# Fitting a minibinder to a DUF4288 protein

How can one small protein complement a surface that is oily in some places and charged in others? The site on this target, a DUF4288 domain-containing protein from Gammaproteobacteria, mixes leucines and aromatic rings with acids and arginines. Burying nonpolar groups can help a binder, but pulling a charge out of water carries a cost.

Target sequence: MLGLVKGNDQTIGFVYYCLLCGVINMDEVNRWAEKVIGENEVSDLPDYIFDLIDFKGEVTELRRLIGLFPSWECTKAQDRAVCGIAVKRGEKLSQDDVSFNEEQALEALKKHPEIEKLFRETFPFIDL

Starting binder, 76 residues: SVQDAVEVSAFQIVKGAHMTELKALVKRLAKQFNEEEVREVFRRAYEIAKKKIPEETVREVIKELEEFYDKILASQ

This is the structural model for those sequences.
Amino acid sequence: MLGLVKGNDQTIGFVYYCLLCGVINMDEVNRWAEKVIGENEVSDLPDYIFDLIDFKGEVTELRRLIGLFPSWECTKAQDRAVCGIAVKRGEKLSQDDVSFNEEQALEALKKHPEIEKLFRETFPFIDL
Amino acid sequence: SVQDAVEVSAFQIVKGAHMTELKALVKRLAKQFNEEEVREVFRRAYEIAKKKIPEETVREVIKELEEFYDKILASQ
Repeated sequence: MLGLVKGNDQTIGFVYYCLLCGVINMDEVNRWAEKVIGENEVSDLPDYIFDLIDFKGEVTELRRLIGLFPSWECTKAQDRAVCGIAVKRGEKLSQDDVSFNEEQALEALKKHPEIEKLFRETFPFIDL
Repeated sequence: SVQDAVEVSAFQIVKGAHMTELKALVKRLAKQFNEEEVREVFRRAYEIAKKKIPEETVREVIKELEEFYDKILASQ
């Protein structure tokens, strides 16, 4: 139950969501792929994970490599909480981009500990 | 490629992605492509998405994304 394939894609969906929104960068996606490979049997992993170790292309090109449209479903409050992670990592929020400020994003993160837990579990190599 | 961007954009619209995610995508398109290409992405994504969800919904989302893109261009 790795969440890496069509029909069960929540893990790759979260990684893609964080990458697209700028919460993590491509190097961190590469490192995440290394973690996944180190934690699992090769036979349990979809082939694209091995290609992600050194992928340096555009976010829009990832879908073709992955072979599915990764999707992570979340509420508006959870989406705001993910923005709170970005703020903790030093991002500034433009009011053109979002209808809430940095303080509201951080508050949403405090109210949604499941989001911080998911992020830390997915990216244990990131010091949040 | 423009084709990859169209497919991703249409998918994100159809799945009902939050506006934060959609605007993040537009920012990436603005860095990767010129204005003509970005406008083509919007047009083609509209055509794909309207086949899967109500056209009025697609129109509203695309309008907001185009307005956001216009702001990016004006800041250049």

All structures here are computed, and each outcome is inferred from how a prediction model rates the interface, with nothing measured. Every trial swaps binder residues in the current lead, the best design so far, and is compared with it.

## Helix 1 and the target's F69 loop

Problem: In the starting binder, F11 rests against the target's F69 and S71. What does F11H do?

Solution: Predicted binding is reduced, so the swap is dropped. H11 keeps the F69 contact but loses S71, and its smaller, more polar ring may cover this loop less well.

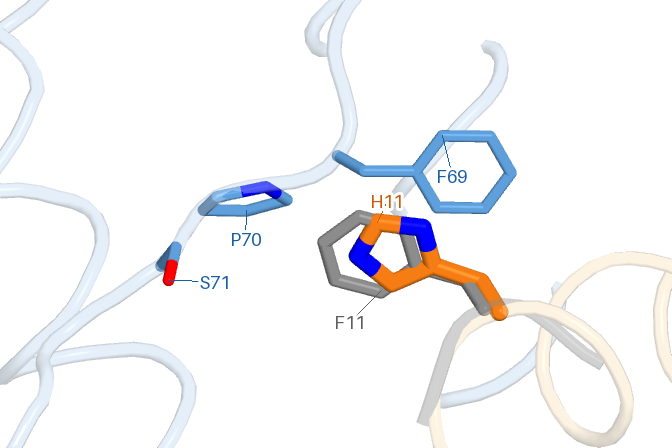
F11H beside the target's F69, P70 and S71, with the old side chain gray, the new one orange and target residues blue. Throughout, dashed lines are the polar contacts of just the one model drawn; the description keeps to bonds found in a majority of the models.

Problem: The binder's Q12 only grazes the target's Y16 and L20. Does Q12L matter?

Solution: The calculation favors it, and it becomes the current lead. L12 itself just brushes L20, but the binder's V8 now meets the target's R63, and its K15 hydrogen-bonds to the target's S71. Leucine may help indirectly by settling helix 1.

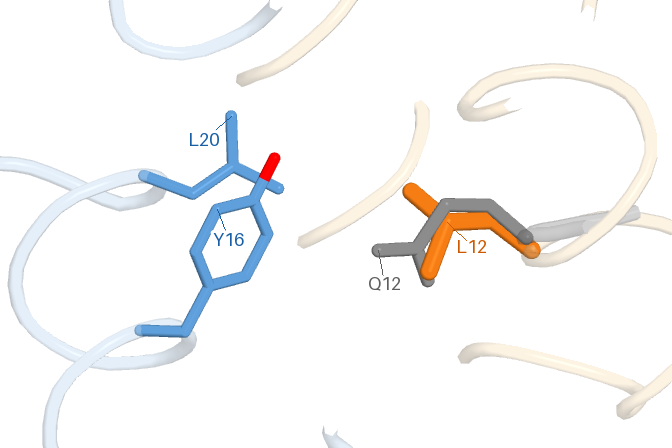
Q12L near the target's Y16 and L20.

Problem: With L12 in place, F11 still lies against the target's F69 and S71. How does F11H fare now?

Solution: Predicted binding is about the same, and the lead stays. H11 again holds only F69, while the binder's K15 loses its hydrogen bond and its A24 leaves the target's L20. Histidine's effect seems to depend on context, though the contacts do not show why.

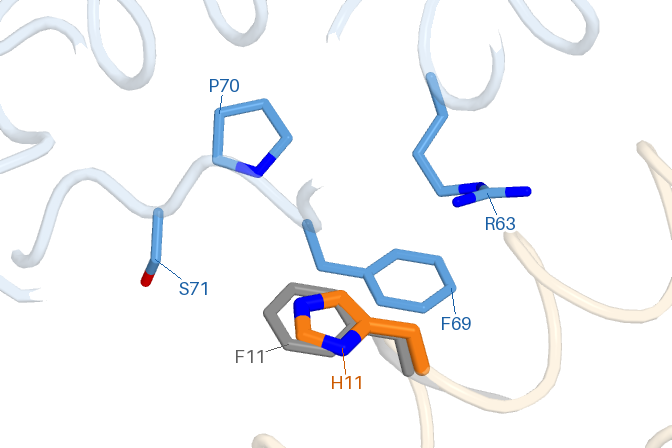
F11H near the target's R63, F69, P70 and S71.

Problem: What if F11L replaces that ring beside the target's F69 and S71 with an aliphatic chain?

Solution: The calculation sees little difference, so F11 remains. L11 touches F69, and neighboring contacts reshuffle, with the binder's E7 shifting its packing from the target's F69 to R63. An aromatic ring appears dispensable in this setting.

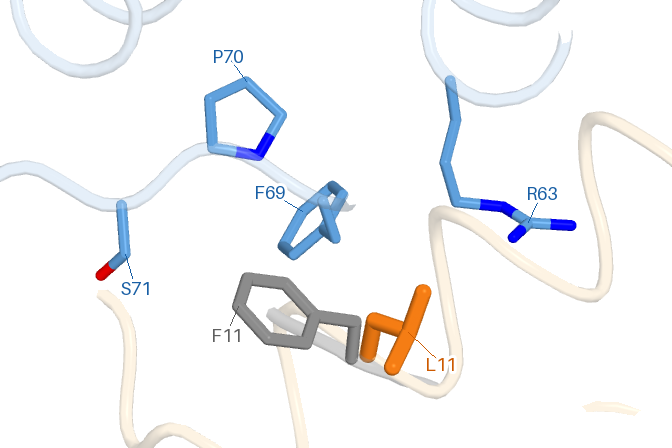
F11L with the target's R63, F69, P70 and S71.

## Helix 2 and the start of helix 1

Problem: The binder's T20 hydrogen-bonds to the target's D79 and nestles against D79 and F100. What follows from T20R?

Solution: This variant is a better predicted binder and takes over as the current lead. On the target, R20 forms a salt bridge with D79, hydrogen-bonds to Y17 and the D79 backbone, and lies along C21, C83 and V98. Arginine probably suits this spot because its long stem covers nonpolar surface while its charged tip finds polar partners.

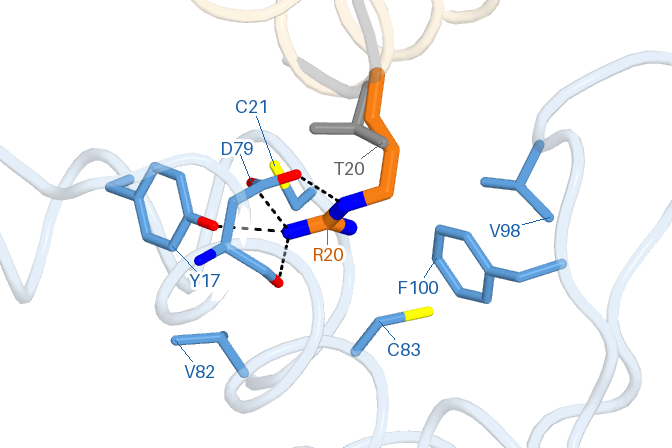
T20R among the target's Y17, C21, D79, V82, C83, V98 and F100.

Problem: The binder's D4 touches the target's T60 and pairs with R64, but sits near the like-charged E61. The binder's Q32 meets the target's E58 and hydrogen-bonds to T60. What do D4P and Q32E do together?

Solution: The pair outperforms the current lead in silico, and both swaps are carried forward. P4 sits against T60 and R64, and the binder's E7 picks up the salt bridge to R64. E32 gives up the hydrogen bond and brings a like charge beside E58. Relief of repulsion near E61 could outweigh that cost, but neither swap is tested alone.

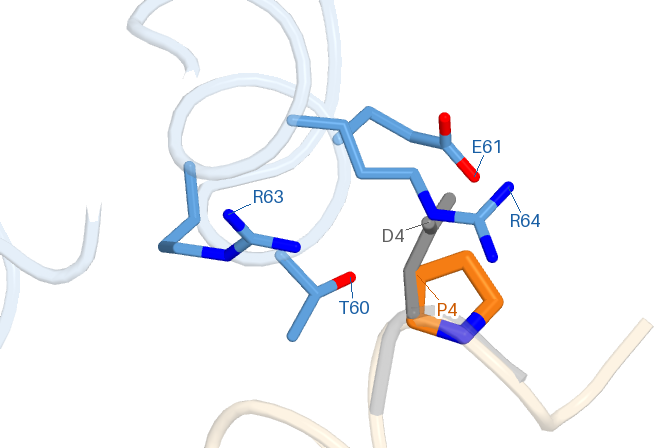
D4P beside the target's T60, E61, R63 and R64.

Problem: The binder's A5 scarcely reaches the target's T60, while its K23 hydrogen-bonds to the target's D96 backbone and touches D97. How does A5Y with K23E compare?

Solution: Predicted binding falls sharply, and both are discarded. The model finds no reliable placement for the binder, leaving no new contacts to read. Glutamate might repel the two aspartates, or tyrosine might crowd T60.

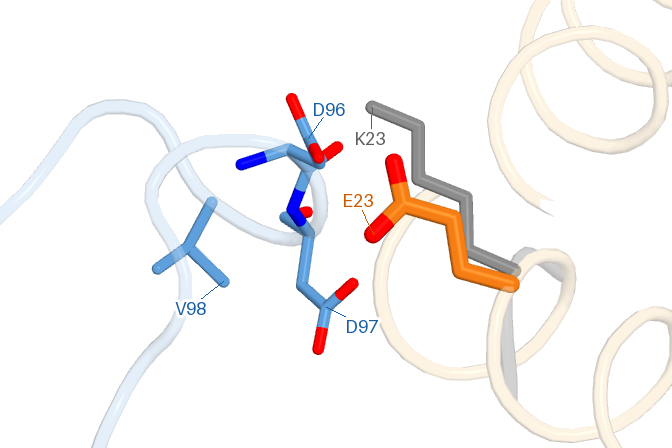
K23E, with the variant overlaid on the earlier design's pose, near the target's D96, D97 and V98.

Problem: The binder's R28 lies across the target's L20 and V59 and hydrogen-bonds to the backbone of L19 and L20. What happens with R28F?

Solution: It is predicted to bind more weakly, so R28 stays. F28 still covers L20 and V59, but its ring cannot donate hydrogen bonds to backbone carbonyls, which is the likely cost. The binder's A24 also loses touch with the target's C21.

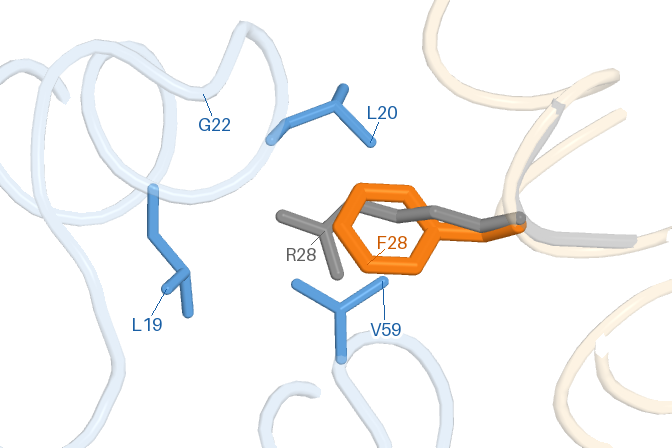
R28F beside the target's L19, L20, G22 and V59.

## Helices 1 and 4

Problem: The binder's E7 forms salt bridges with the target's R63 and R64 and touches F69. The binder's F68 leans on the target's D96 and D97. What is the effect of E7Q plus F68D?

Solution: The calculation strongly disfavors the pair, and neither is kept. Q7 retains F69 but trades its salt bridges for a hydrogen bond to R63, while D68 puts negative charge near D97. Either change could account for the drop.

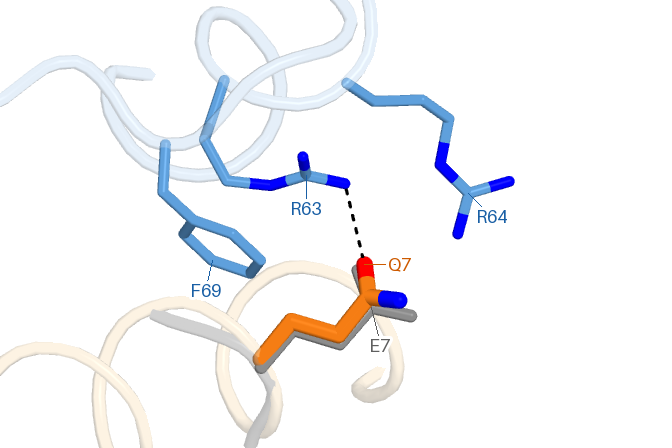
E7Q with the target's R63, R64 and F69.

Problem: The binder's K71 makes a salt bridge with the target's D96. Does K71R change anything?

Solution: Predicted binding is essentially unchanged, and lysine stays. R71 makes the same bridge, suggesting that either positive side chain serves.

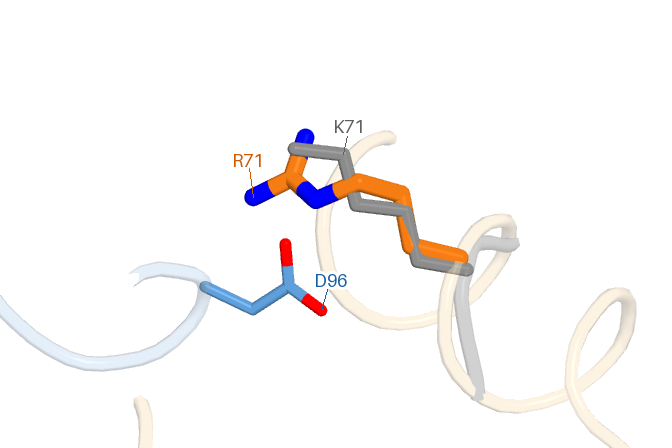
K71R beside the target's D96.

Problem: In the current lead, F11 touches just the target's F69. How does F11I do?

Solution: It underperforms in silico and is set aside. I11 still reaches F69, but the binder's E7 no longer does. Leucine also lost that contact without penalty in an earlier lead, so the contacts do not explain this result. Isoleucine's branch near the backbone may suit the helix less well.

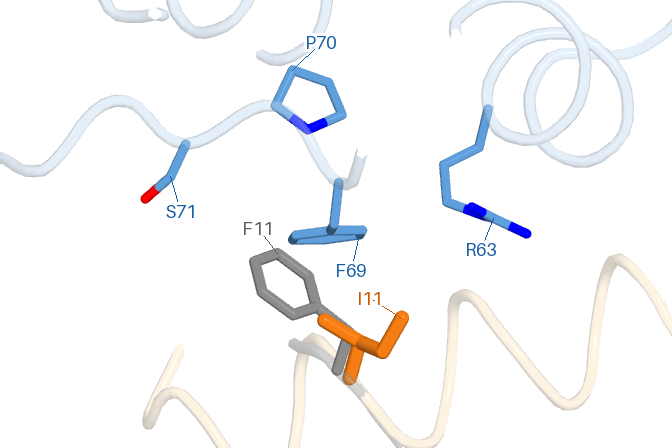
F11I near the target's R63, F69, P70 and S71.

## Across the central face

Problem: The binder's V8 fits against the target's T60 and R63, and its R20 bridges to the target's D79 amid Y17, C21, C83 and V98. What comes of V8F with R20E?

Solution: The variant is a far poorer predicted binder and is rejected. No dependable pose emerges. Charge reversal beside D79 is a plausible cause, as is extra bulk at position 8.

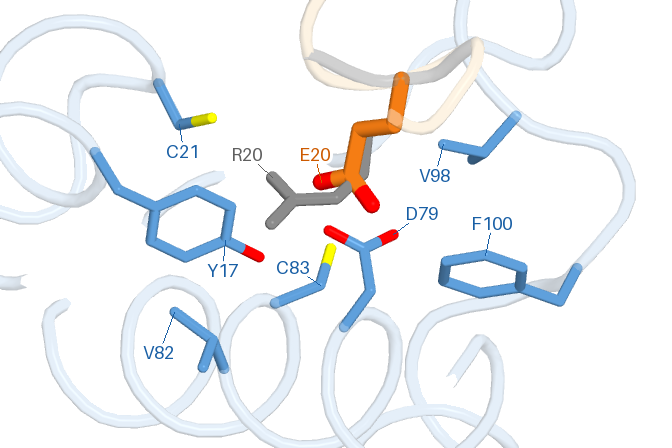
R20E, with the variant overlaid on the earlier design's pose, among the target's Y17, C21, D79, V82, C83, V98 and F100.

Problem: The binder's E21 contacts the target's Y17, L20 and C21, and its F68 contacts the target's D96 and D97. How do E21K and F68E fare together?

Solution: Predicted binding is greatly reduced, so the lead stands. K21 keeps Y17 and L20 but loses C21, and the binder's R20 and K23 lose their hydrogen bonds to the target's backbone. E68 sits near the like-charged D97, as D68 did. Repulsion there fits both results, though each came with a second swap.

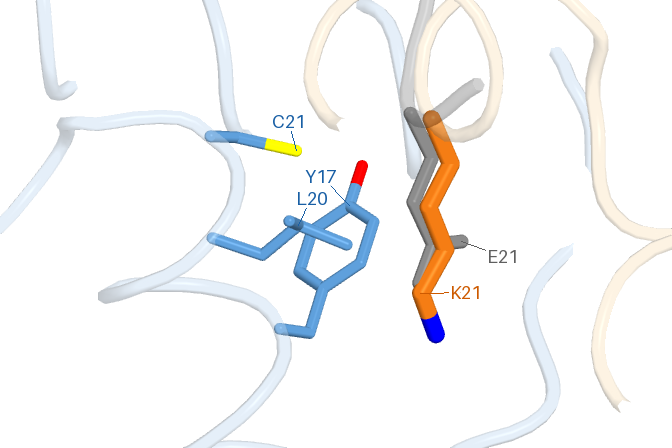
E21K with the target's Y17, L20 and C21.

Problem: What does V8Y alone do where valine meets the target's T60 and R63?

Solution: The design is predicted to bind much more weakly, and V8 is retained. Y8 leaves T60 and lies against the target's Y16, R63 and F69. A large ring probably fits this space poorly despite its new neighbors, which also agrees with the variant carrying V8F.

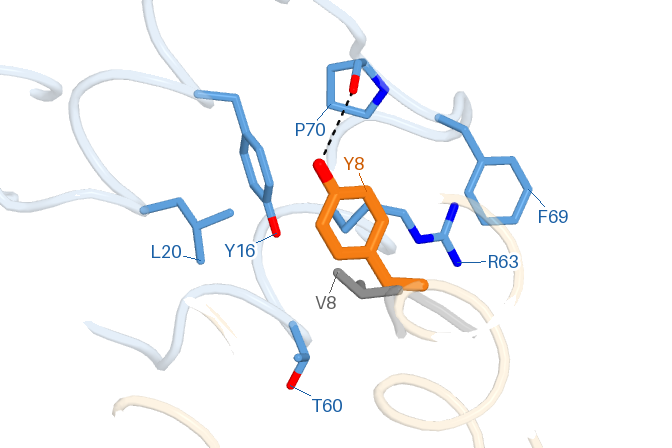
V8Y among the target's Y16, L20, T60, R63, F69 and P70.

## Helix 2 and the target's aspartates

Problem: The binder's R20 bonds to the target's Y17 and D79 while covering C21, C83 and V98. What about R20Y?

Solution: Tyrosine underperforms by a wide margin in silico and is not adopted. Y20 preserves much of the packing and hydrogen-bonds to the target's C21 backbone, but the bonds to Y17 and D79 disappear. Taken with threonine and glutamate, this suggests the pocket prefers length combined with positive charge.

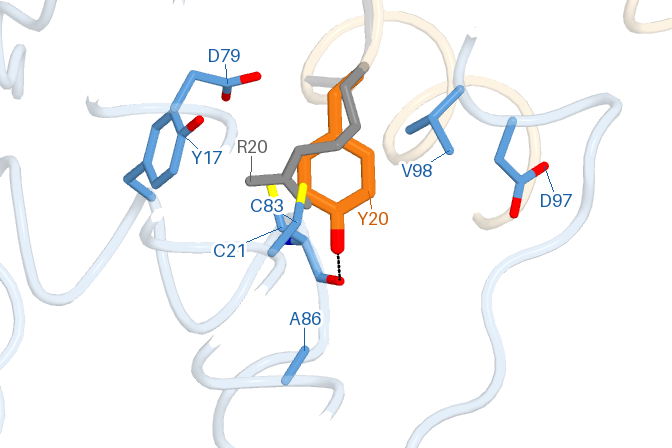
R20Y among the target's Y17, C21, D79, C83, A86, D97 and V98.

Problem: The binder's K27 forms a salt bridge with the target's D97. What does K27P do?

Solution: It is heavily disfavored by the calculation, and K27 stays. P27 makes no lasting contact with the target, and the binder's R20 and K23 lose their hydrogen bonds to the target's backbone. Besides removing a charge, proline probably distorts helix 2, since it lacks the amide hydrogen needed in mid-helix.

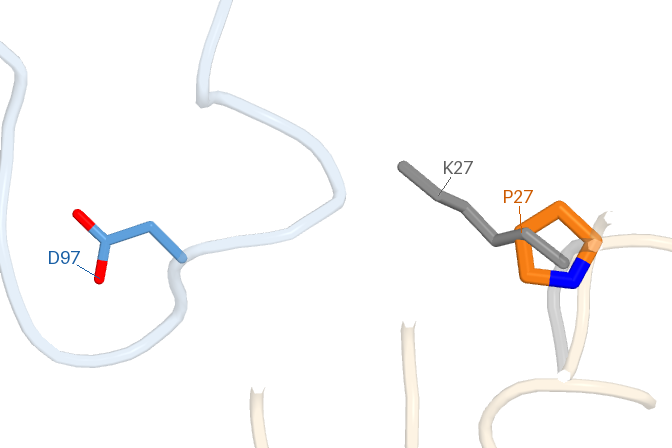
K27P near the target's D97.

## What this target asks of a binder

The best design overall carries D4P, Q12L, T20R and Q32E. It is a far better predicted binder than the start, and the model is confident in its interface.

Final sequence: SVQPAVEVSAFLIVKGAHMRELKALVKRLAKEFNEEEVREVFRRAYEIAKKKIPEETVREVIKELEEFYDKILASQ

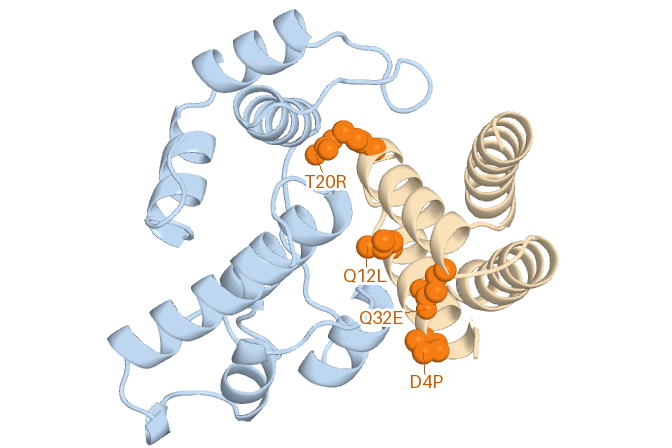
The final complex, with the target pale blue, the binder pale orange and side chains that differ from the start as orange spheres.

On helix 2, the predictions favor arginine at binder position 20, reaching the target's D79 and Y17, and at 28, bonding to the target's L19 and L20 backbone. The binder's K23, K27 and K71 face the target's D96 and D97 with positive charge, and arginine serves equally at 71.

On helix 1, they favor compact valine at 8 and leucine at 12. The binder's E7 complements the target's R63 and R64, and no replacement tried improves on F11. Proline at 4 is supported only together with E32.

The predictions argue against aromatic rings at binder positions 8, 20 and 28, isoleucine at 11, and proline within helix 2. Acids at 20, 23 or 68, facing the target's aspartates, also look unfavorable, although that evidence comes entirely from paired swaps.